# Redesigning a Minibinder against a Lysozyme from *Panagrolaimus*

The target is a lysozyme from the nematode *Panagrolaimus*.

Target sequence: MKSFCVILVLLAYSTTITCRKYGFDSTQNITVSQFACLANEGYSFFIARIYRSKGIVDDVGLENIARASEAGFHEIHGYFFPCLKSECRQSAAQQIDEAFTALEEEGLEIDKLWLDIQIENGSWGTDKKHNQAFIKELIDEAEHETEKVGIYTQNDSWKNIVGIDWNYANNKYLWYPRFNKTPEELTSVFMPFGGWKKPKLHQFDQNVKSKCDVKINRSWDIDPQEF

Starting binder sequence: MLLTIIAAALAAAEAAIVRVLQRDLDSRRYPNGNDDDDRGNDEPQPITPEGQAKLAKKLARAVELAAEREILRQLFGPEEGDARARELRRQR

Co-folded model of the target and the binder:
């Protein structure tokens, strides 16, 4: 099965068959054969890191985009780790420009861009107003390049980096980590923050040794018809 | 005016070449992309024939894109020039 589907009894005039749409991310070098293996295991989208938190393009990630495309993946996203460290000379807009320039130089395209707003990446300082301004600049510049910009974050990261009630990005997609090892509907357990009522992607498992000799993190698309 | 535009475009192309070459060296030093434990190699891994062909294509494209963007910035200013450069990329 290329997709994990739950076929519900068709009701009234609806004929829509709803299937869970699974994807994965990894920063490891992945071969075309390994991507093909992962596609056969039922993963339909891949998220590549395209920019590293030390302020440089992730060339492994760009190669993975090319190899995923060659293996038949039609939905490929980018994952962007910004650098606010003092040794990074690039502004937020320059970092975005570097990432998309590199994609264009290699003839690569992505369907969505996810901005990583996590404490553990070590980029974020304690000045929430500075962090907010930086994130605004990232979003504004990214929207010159793609219509589909989203945020990877969770409650503690958002609270500490920008403030739990800061809602500037509430109309952007949310990619939400909650590692319960299986996909689950989040409507009853999701604690709204940042103006988000629900996530778009749920990252439900991490550091999984796949059957394809690749360590991956697993996600599912909560409402795939809304892309 | 024309000579200034040509000089700026050549400088942008040169900067792009340097940037692409440095990224190629870095990618062969840090082939796994692991930030936490990736110390990298003291010497970059040797370039393969396949890597050399990819690098040549990347250099040619980088020169084209950098020169084009800089010409547009010179003609229309930074903001409008960049918008026009993005539009040309979408048409390809």
């Amino acid at each position: 099965m290329k997709s994990f589907c739950v076929i519900l009894v068709l009701l009234a005039y609806s004929t829509t068959i709803t299937c869970r749409k699974y994807g994965f991310d990894s920063t490891q070098n992945i071969t075309v054969s390994q991507f093909a293996c992962l596609a056969n295991e039922g993963y339909s989208f891949f998220i590549a890191r395209i920019y590293r938190s030390k302020g440089i393009v992730d060339d492994v990630g760009l190669e993975n985009i090319a190899r995923a495309s060659e293996a038949g993946f039609h939905e490929i996203h980018g994952y962007f780790f910004p650098c606010l460290k003092s040794e990074c000379r690039q502004s937020a807009a320059q970092q975005i420009d570097e990432a998309f320039t590199a994609l264009e130089e290699e003839g690569l395209e992505i369907d969505k861009l996810w901005l990583d707003i996590q404490i553990e990446n070590g980029s974020w300082g304690t000045d929430k107003k500075h962090n907010q301004a930086f994130i605004k600049e990232l979003i504004d510049e990214a929207e010159h390049e793609t219509e589909k910009v989203g945020i990877y974050t969770q409650n503690d990261s958002w609270k500490n980096i920008v403030g739990i009630d800061w809602n500037y990005a509430n109309n952007k997609y949310l990619w939400y980590p909650r590692f319960n090892k299986t996909p689950e509907e989040l409507t009853s357990v999701f604690m709204p923050f940042g103006g988000w009522k629900k996530p778009k992607l749920h990252q439900f498992d991490q550091n999984v040794k796949s059957k394809c000799d690749v360590k991956i993190n697993r996600s599912w698309d909560i409402d795939p018809q809304e892309f | 005016m024309l000579l200034t535009i040509i000089a700026a475009a050549l400088a942008a192309a040169e900067a792009a070449i340097v940037r692409v070459l440095q990224r190629d060296l870095d990618s062969r030093r840090y082939p796994n992309g692991n930030d936490d434990d990736d110390r990298g190699n003291d010497e970059p891994q040797p370039i393969t024939p396949e890597g050399q062909a990819k690098l040549a294509k990347k250099l040619a494209r980088a020169v084209e894109l950098a020169a084009e963007r800089e010409i547009l910035r010179q003609l229309f200013g930074p903001e409008e020039g960049d918008a026009r450069a993005r539009e040309l990329r979408r048409q390809r």

Every structure and every change in binding described here was computed; none was measured in an experiment.

## 1. R19Q

The starting design served as the first reference. Its Arg19, in helix 1 of the binder, formed a salt bridge with the target's Glu105. The mutation R19Q kept a polar side chain but removed the positive charge.

The mutant was computed to bind about as well as the reference, which therefore stayed in place. Gln19 packed against the target's Glu98 and hydrogen-bonded to it. Nearby, binder Arg23 gave up a salt bridge with Glu106 but packed on Ile56 and Asp59, and binder Asp26 paired with the target's Arg52. The new polar contacts may have made up for the lost charge.

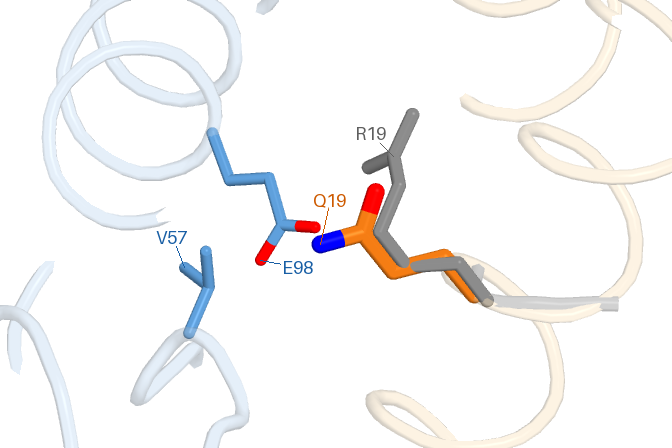
Close-up of R19Q, with the old side chain in gray, the new one in orange, and the target's Val57 and Glu98 in blue. Each close-up shows one of several predicted models, with close polar atoms joined by dashes; the text follows the consensus of the predictions, so the two can differ.

## 2. S27K

Ser27 lies near the end of helix 1, where it packed on the target's Asp59. S27K replaced this small side chain with a long, positively charged one.

By the model, the mutant was neither more nor less likely to bind, and the reference was kept. Lys27 packed on the target's Glu63 and formed a salt bridge with it. Elsewhere, Arg23 lost its salt bridge with Glu106, and binder Ala62 no longer packed on Glu105. The gain at one acid was probably offset by these losses at others.

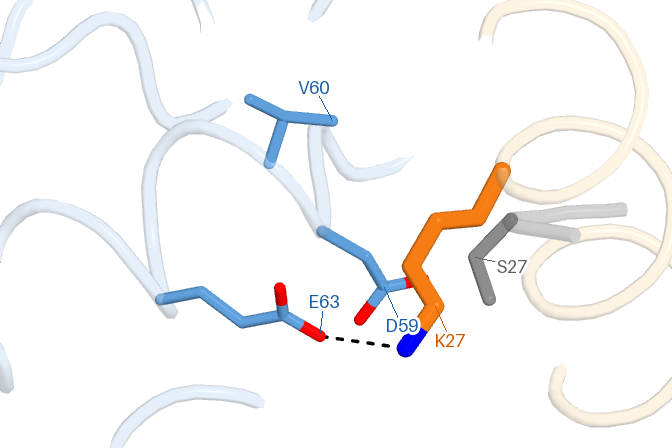
Close-up of S27K, with the target's Asp59, Val60 and Glu63.

## 3. R19I

This mutant returned to Arg19 and its salt bridge with the target's Glu105. R19I put a purely hydrophobic side chain there.

The mutation was computed to be unfavorable, so the reference did not change. The model could not place the mutant reliably on the target, leaving no new contacts to interpret. Isoleucine can neither pair with an acid nor form a side-chain hydrogen bond, which may be why it fared worse than glutamine among these glutamates.

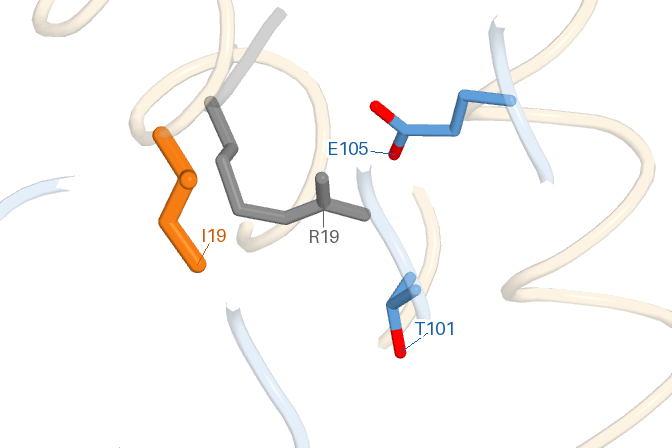
Close-up of R19I, with the target's Thr101 and Glu105.

## 4. A62T

Ala62, in helix 2 of the binder, packed on the target's Glu105. A62T added a modest amount of bulk and a hydroxyl group.

The calculation strongly disfavored this mutation, and the reference carried on unaltered. No trustworthy placement of the mutant emerged. Threonine is larger than alanine, so a likely explanation is that the helix had little room to spare where it met the target.

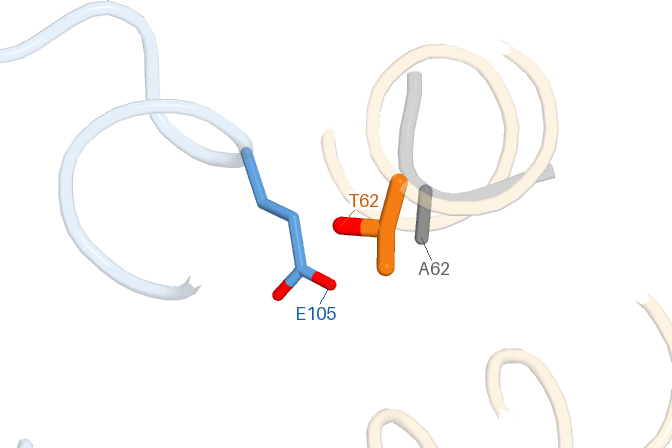
Close-up of A62T, laid onto the pose of the earlier design, with the target's Glu105.

## 5. N32D

Asn32 sits in the loop after helix 1, where it made only slight contact with the target's Thr27, Gln28 and Val60. N32D gave it a negative charge.

Predicted binding was essentially level with the reference, which was retained. Asp32 formed a hydrogen bond with Gln28, but between the two backbones, so the new side chain was not directly involved. Arg23 also packed on Asp59, and Asp26 formed salt bridges with the target's Arg52 and Lys54. These extra contacts brought no clear computed gain, and the model does not show why.

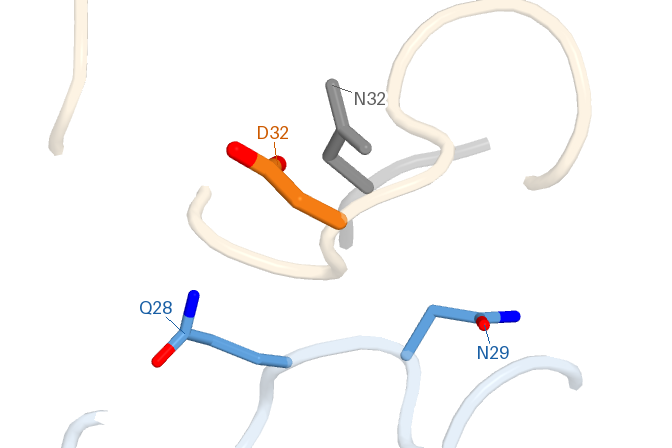
Close-up of N32D, with the target's Gln28 and Asn29.

## 6. Y30I

Tyr30, in the same loop, brushed against the target's Val60. Y30I exchanged the aromatic ring for a smaller aliphatic side chain.

No meaningful change in binding was predicted, and the reference remained as it was. Ile30 held no lasting contact with the target. Since the tyrosine had contributed so little contact, there was probably little to lose.

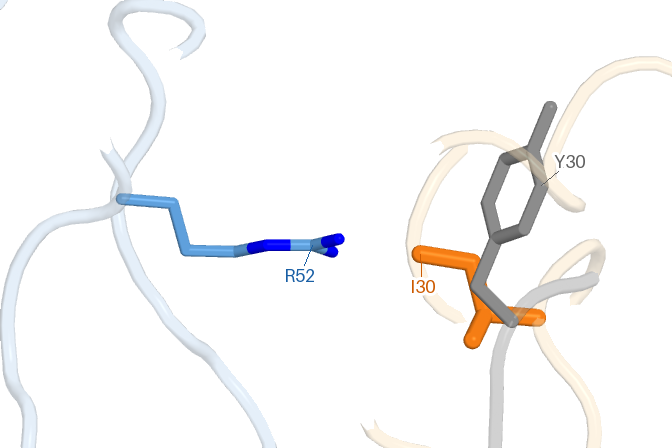
Close-up of Y30I, with the target's Arg52.

## 7. R61P

Arg61, in helix 2, was heavily engaged: it formed a salt bridge with the target's Glu104, hydrogen-bonded to that residue's backbone, and packed on Glu105. R61P removed the charge and introduced a proline into the helix.

The mutant was less likely to bind, by the model, and was set aside. Its position on the target could not be predicted with confidence. Proline cannot pair with the glutamates and tends to disrupt helices; either property could account for the result.

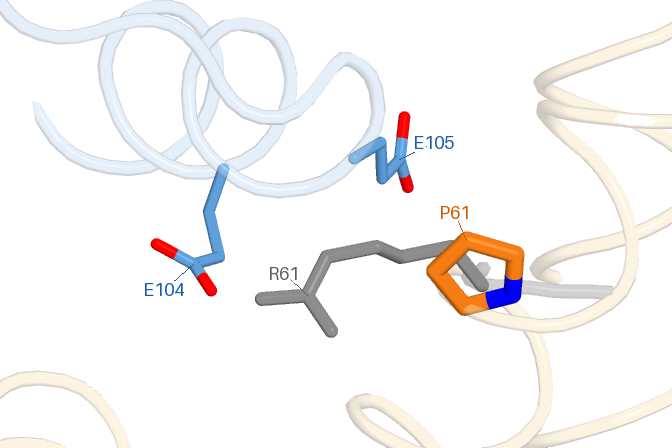
Close-up of R61P, laid onto the pose of the earlier design, with the target's Glu104 and Glu105.

## 8. R19Y

Arg19, still paired with the target's Glu105 in the reference, was now replaced by an aromatic residue with a hydroxyl group: R19Y.

This mutation was computed to be favorable, and the mutant became the new reference. Tyr19 packed on the target's Ile56, Val57 and Glu98, and its side chain hydrogen-bonded to Glu98 and to the backbone of Val57. The shifts at Arg23 and Asp26 matched those seen with R19Q, so they do not set this mutant apart. More likely, tyrosine helped by combining a broad packing surface with a polar group.

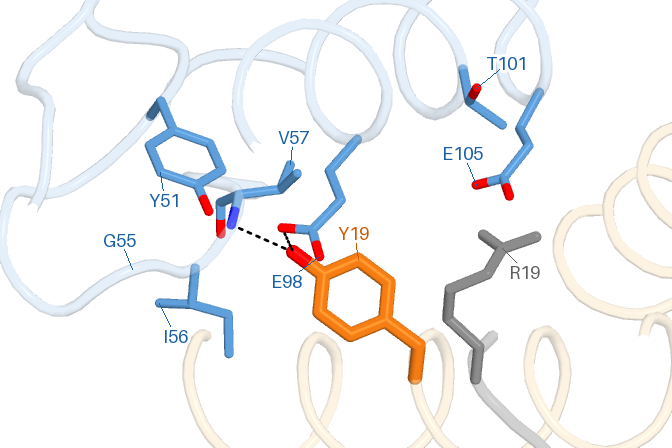
Close-up of R19Y, with the target's Tyr51, Gly55, Ile56, Val57, Glu98, Thr101 and Glu105.

## 9. Q45E

Gln45 lies in the loop leading to helix 2 and had no steady contact with the target. Q45E made it negatively charged.

The calculation neither favored nor disfavored the change, so the Tyr19 design remained the reference. Glu45 was also without steady target contact, consistent with a position too remote to matter much.

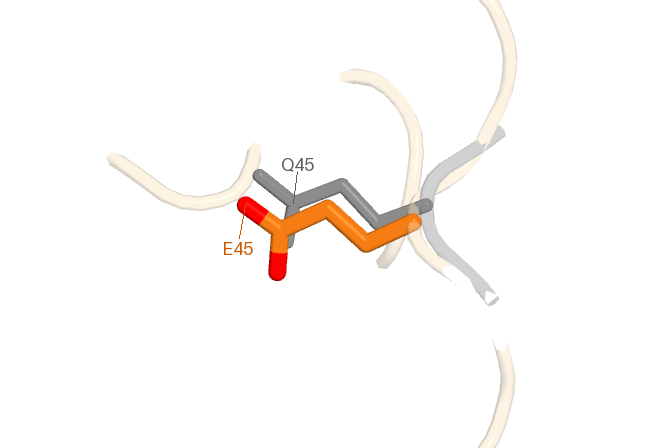
Close-up of Q45E, where no target residue is near enough to be drawn.

## 10. D35R

Asp35 is a loop residue. In the starting design it formed salt bridges with the target's Arg49 and Arg52; in the current reference it made only light contact with Arg52. D35R reversed its charge.

The mutant was predicted to bind less well, and the reference stood. Arg35 only grazed the target's Thr27 and Arg49. A positive charge near the target's own arginines was probably repelled, whereas aspartate could attract them.

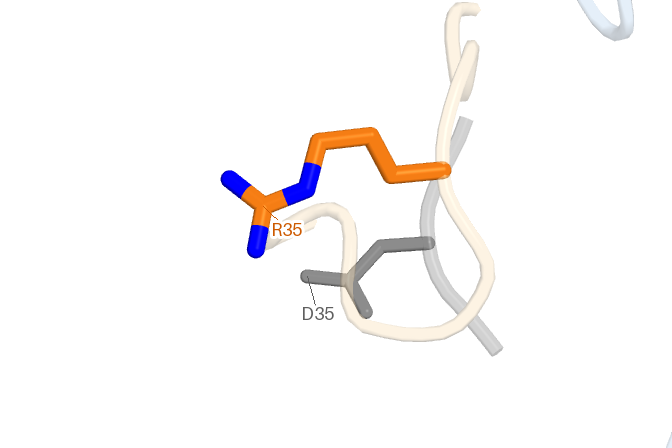
Close-up of D35R, where no target residue is near enough to be drawn.

## 11. D24L

Asp24, in helix 1, lightly touched the target's Asp59. D24L replaced an acid with a hydrophobic residue.

Although this removed one of two neighboring negative charges, the mutation was disfavored by the calculation and was not carried forward. Leu24 made no steady contact, and the binder settled in a different pose. The contacts do not reveal what caused that shift.

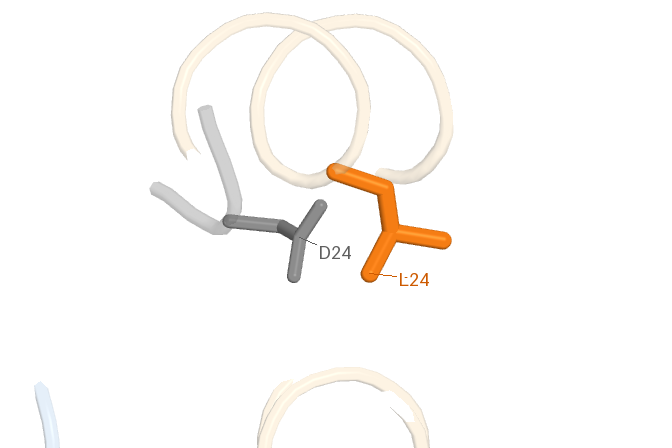
Close-up of D24L, with the old binder laid onto the new pose and no target residue near enough to be drawn.

## 12. S27N

Ser27 came up again, now in the Tyr19 reference, where it lightly touched the target's Asp59 and Val60. S27N introduced a larger, uncharged polar side chain.

The mutant was much less likely to bind, by the model, and the reference was kept. No dependable pose was found. Size alone is a poor explanation, because the still larger lysine had been tolerated in the starting design. The contacts leave this result unexplained.

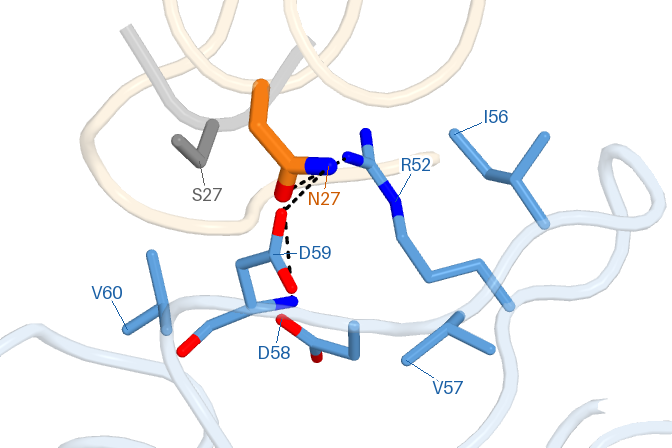
Close-up of S27N, with the target's Arg52, Ile56, Val57, Asp58, Asp59 and Val60.

## 13. V18E

Val18, next to Tyr19 in helix 1, had no steady contact with the target. V18E replaced a hydrophobic side chain with an acidic one.

The mutation was favored by the calculation, and the design carrying both Glu18 and Tyr19 became the reference. Glu18 did not touch the target steadily either. Binder Asp36 even lost its packing on Arg52 and its hydrogen bond to the backbone of Ser53. The predicted gain therefore has no explanation in the contacts.

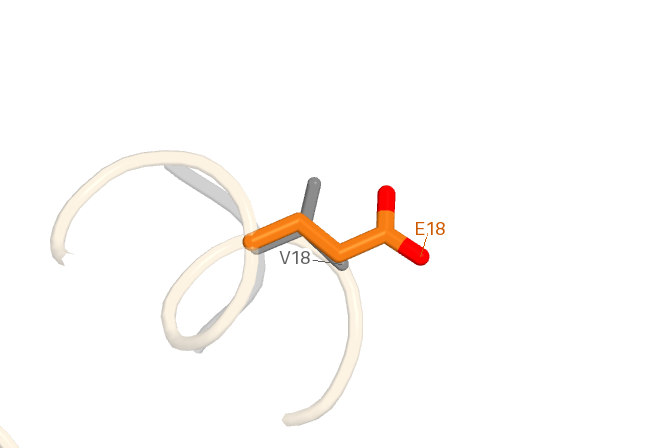
Close-up of V18E, where no target residue is near enough to be drawn.

## 14. K54R

Lys54 of the binder, in helix 2, formed a salt bridge with the target's Glu63. K54R preserved the positive charge on a larger side chain.

By the model, this mutant was more likely to bind, and it replaced the reference. Arg54 packed on Glu63 and formed its salt bridge with Glu106 instead. Arginine's greater size may have let it engage both acids at once.

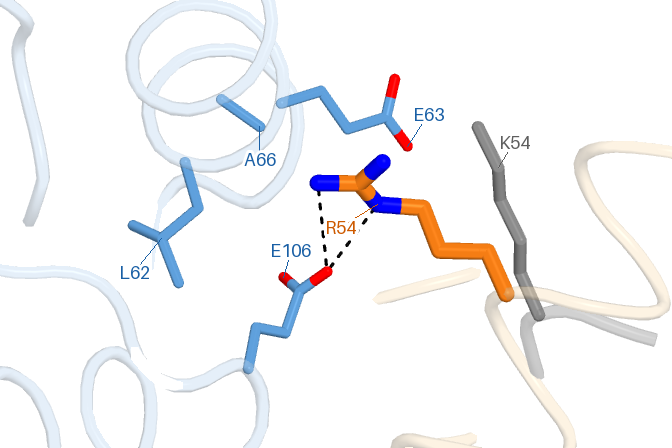
Close-up of K54R, with the target's Leu62, Glu63, Ala66 and Glu106.

## 15. K58T

Lys58, one helical turn beyond Arg54, formed a salt bridge with the target's Asp59 and packed on Glu106. K58T substituted a shorter, neutral side chain.

The change was computed to be unfavorable, leaving the reference untouched. Thr58 still packed on Glu106 and hydrogen-bonded to it, but the salt bridge with Asp59 was gone, as was a hydrogen bond from the backbone of binder Asn32 to Thr27. Losing a positive charge between two acids probably weakened the predicted interface.

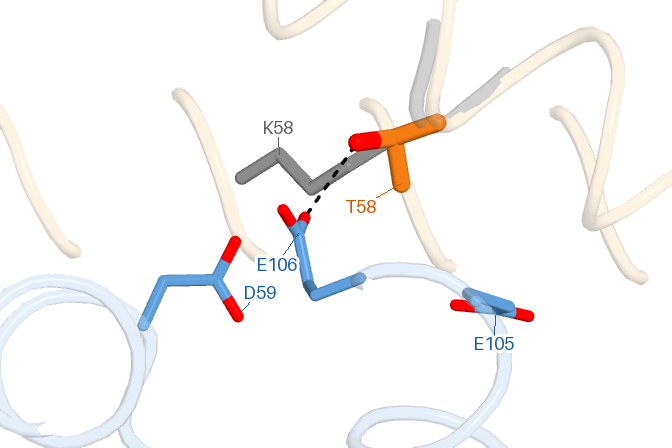
Close-up of K58T, with the target's Asp59, Glu105 and Glu106.

## 16. S27D

Ser27 still rested lightly against the target's Asp59 and Val60. S27D placed a negative charge there.

The calculation disfavored this mutant by a wide margin, and the reference held. Again the model gave no reliable pose. Repulsion from Asp59 may have contributed, but uncharged asparagine had failed just as badly, so charge is unlikely to be the whole story.

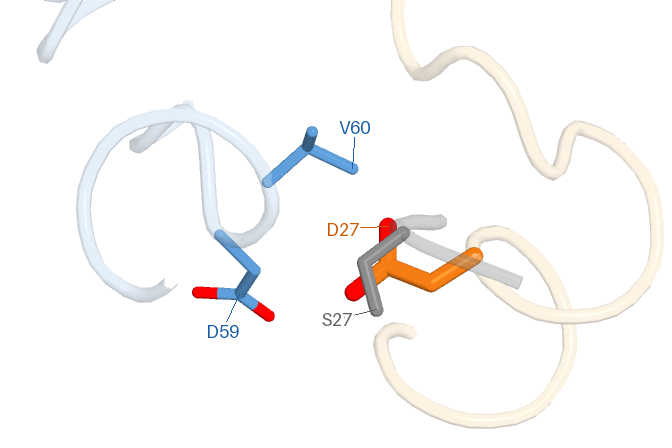
Close-up of S27D, with the target's Asp59 and Val60.

## The best design and what the target wants

The best design overall was the last reference, which carried R19Y, V18E and K54R. It was predicted to bind far better than the starting design.

Final binder sequence: MLLTIIAAALAAAEAAIEYVLQRDLDSRRYPNGNDDDDRGNDEPQPITPEGQARLAKKLARAVELAAEREILRQLFGPEEGDARARELRRQR

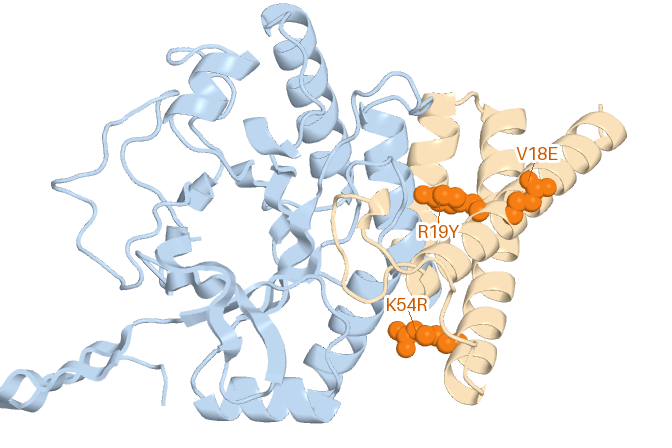
The whole final complex, with the target in pale blue, the binder in pale orange, and the side chains that differ from the start as orange spheres.

This target presented a largely acidic surface, and the predictions favored meeting it with positive side chains from helix 2. Arginine was preferred to lysine at position 54, lysine to threonine at 58, and arginine to proline at 61, though proline's effect on the helix clouds that last comparison. Arg23, Arg69 and Arg89 also paired with target acids in the final model, but were never mutated.

Position 19 favored tyrosine, which could both pack and hydrogen-bond. Glutamine merely matched the original arginine, and isoleucine did worse. Ala62 was best left small, judging from threonine alone. Around the target's Arg49 and Arg52 the preference reversed: an acid suited position 35, and arginine did not.

Position 27 called for caution. Serine was the safest choice, with asparagine and aspartate both strongly disfavored; lysine was tolerated, but only tested in the starting design. Asp24 was better kept than changed to leucine, and glutamate was favored at 18, both for reasons the contacts do not show. The single changes tried at positions 30, 32 and 45 made little predicted difference.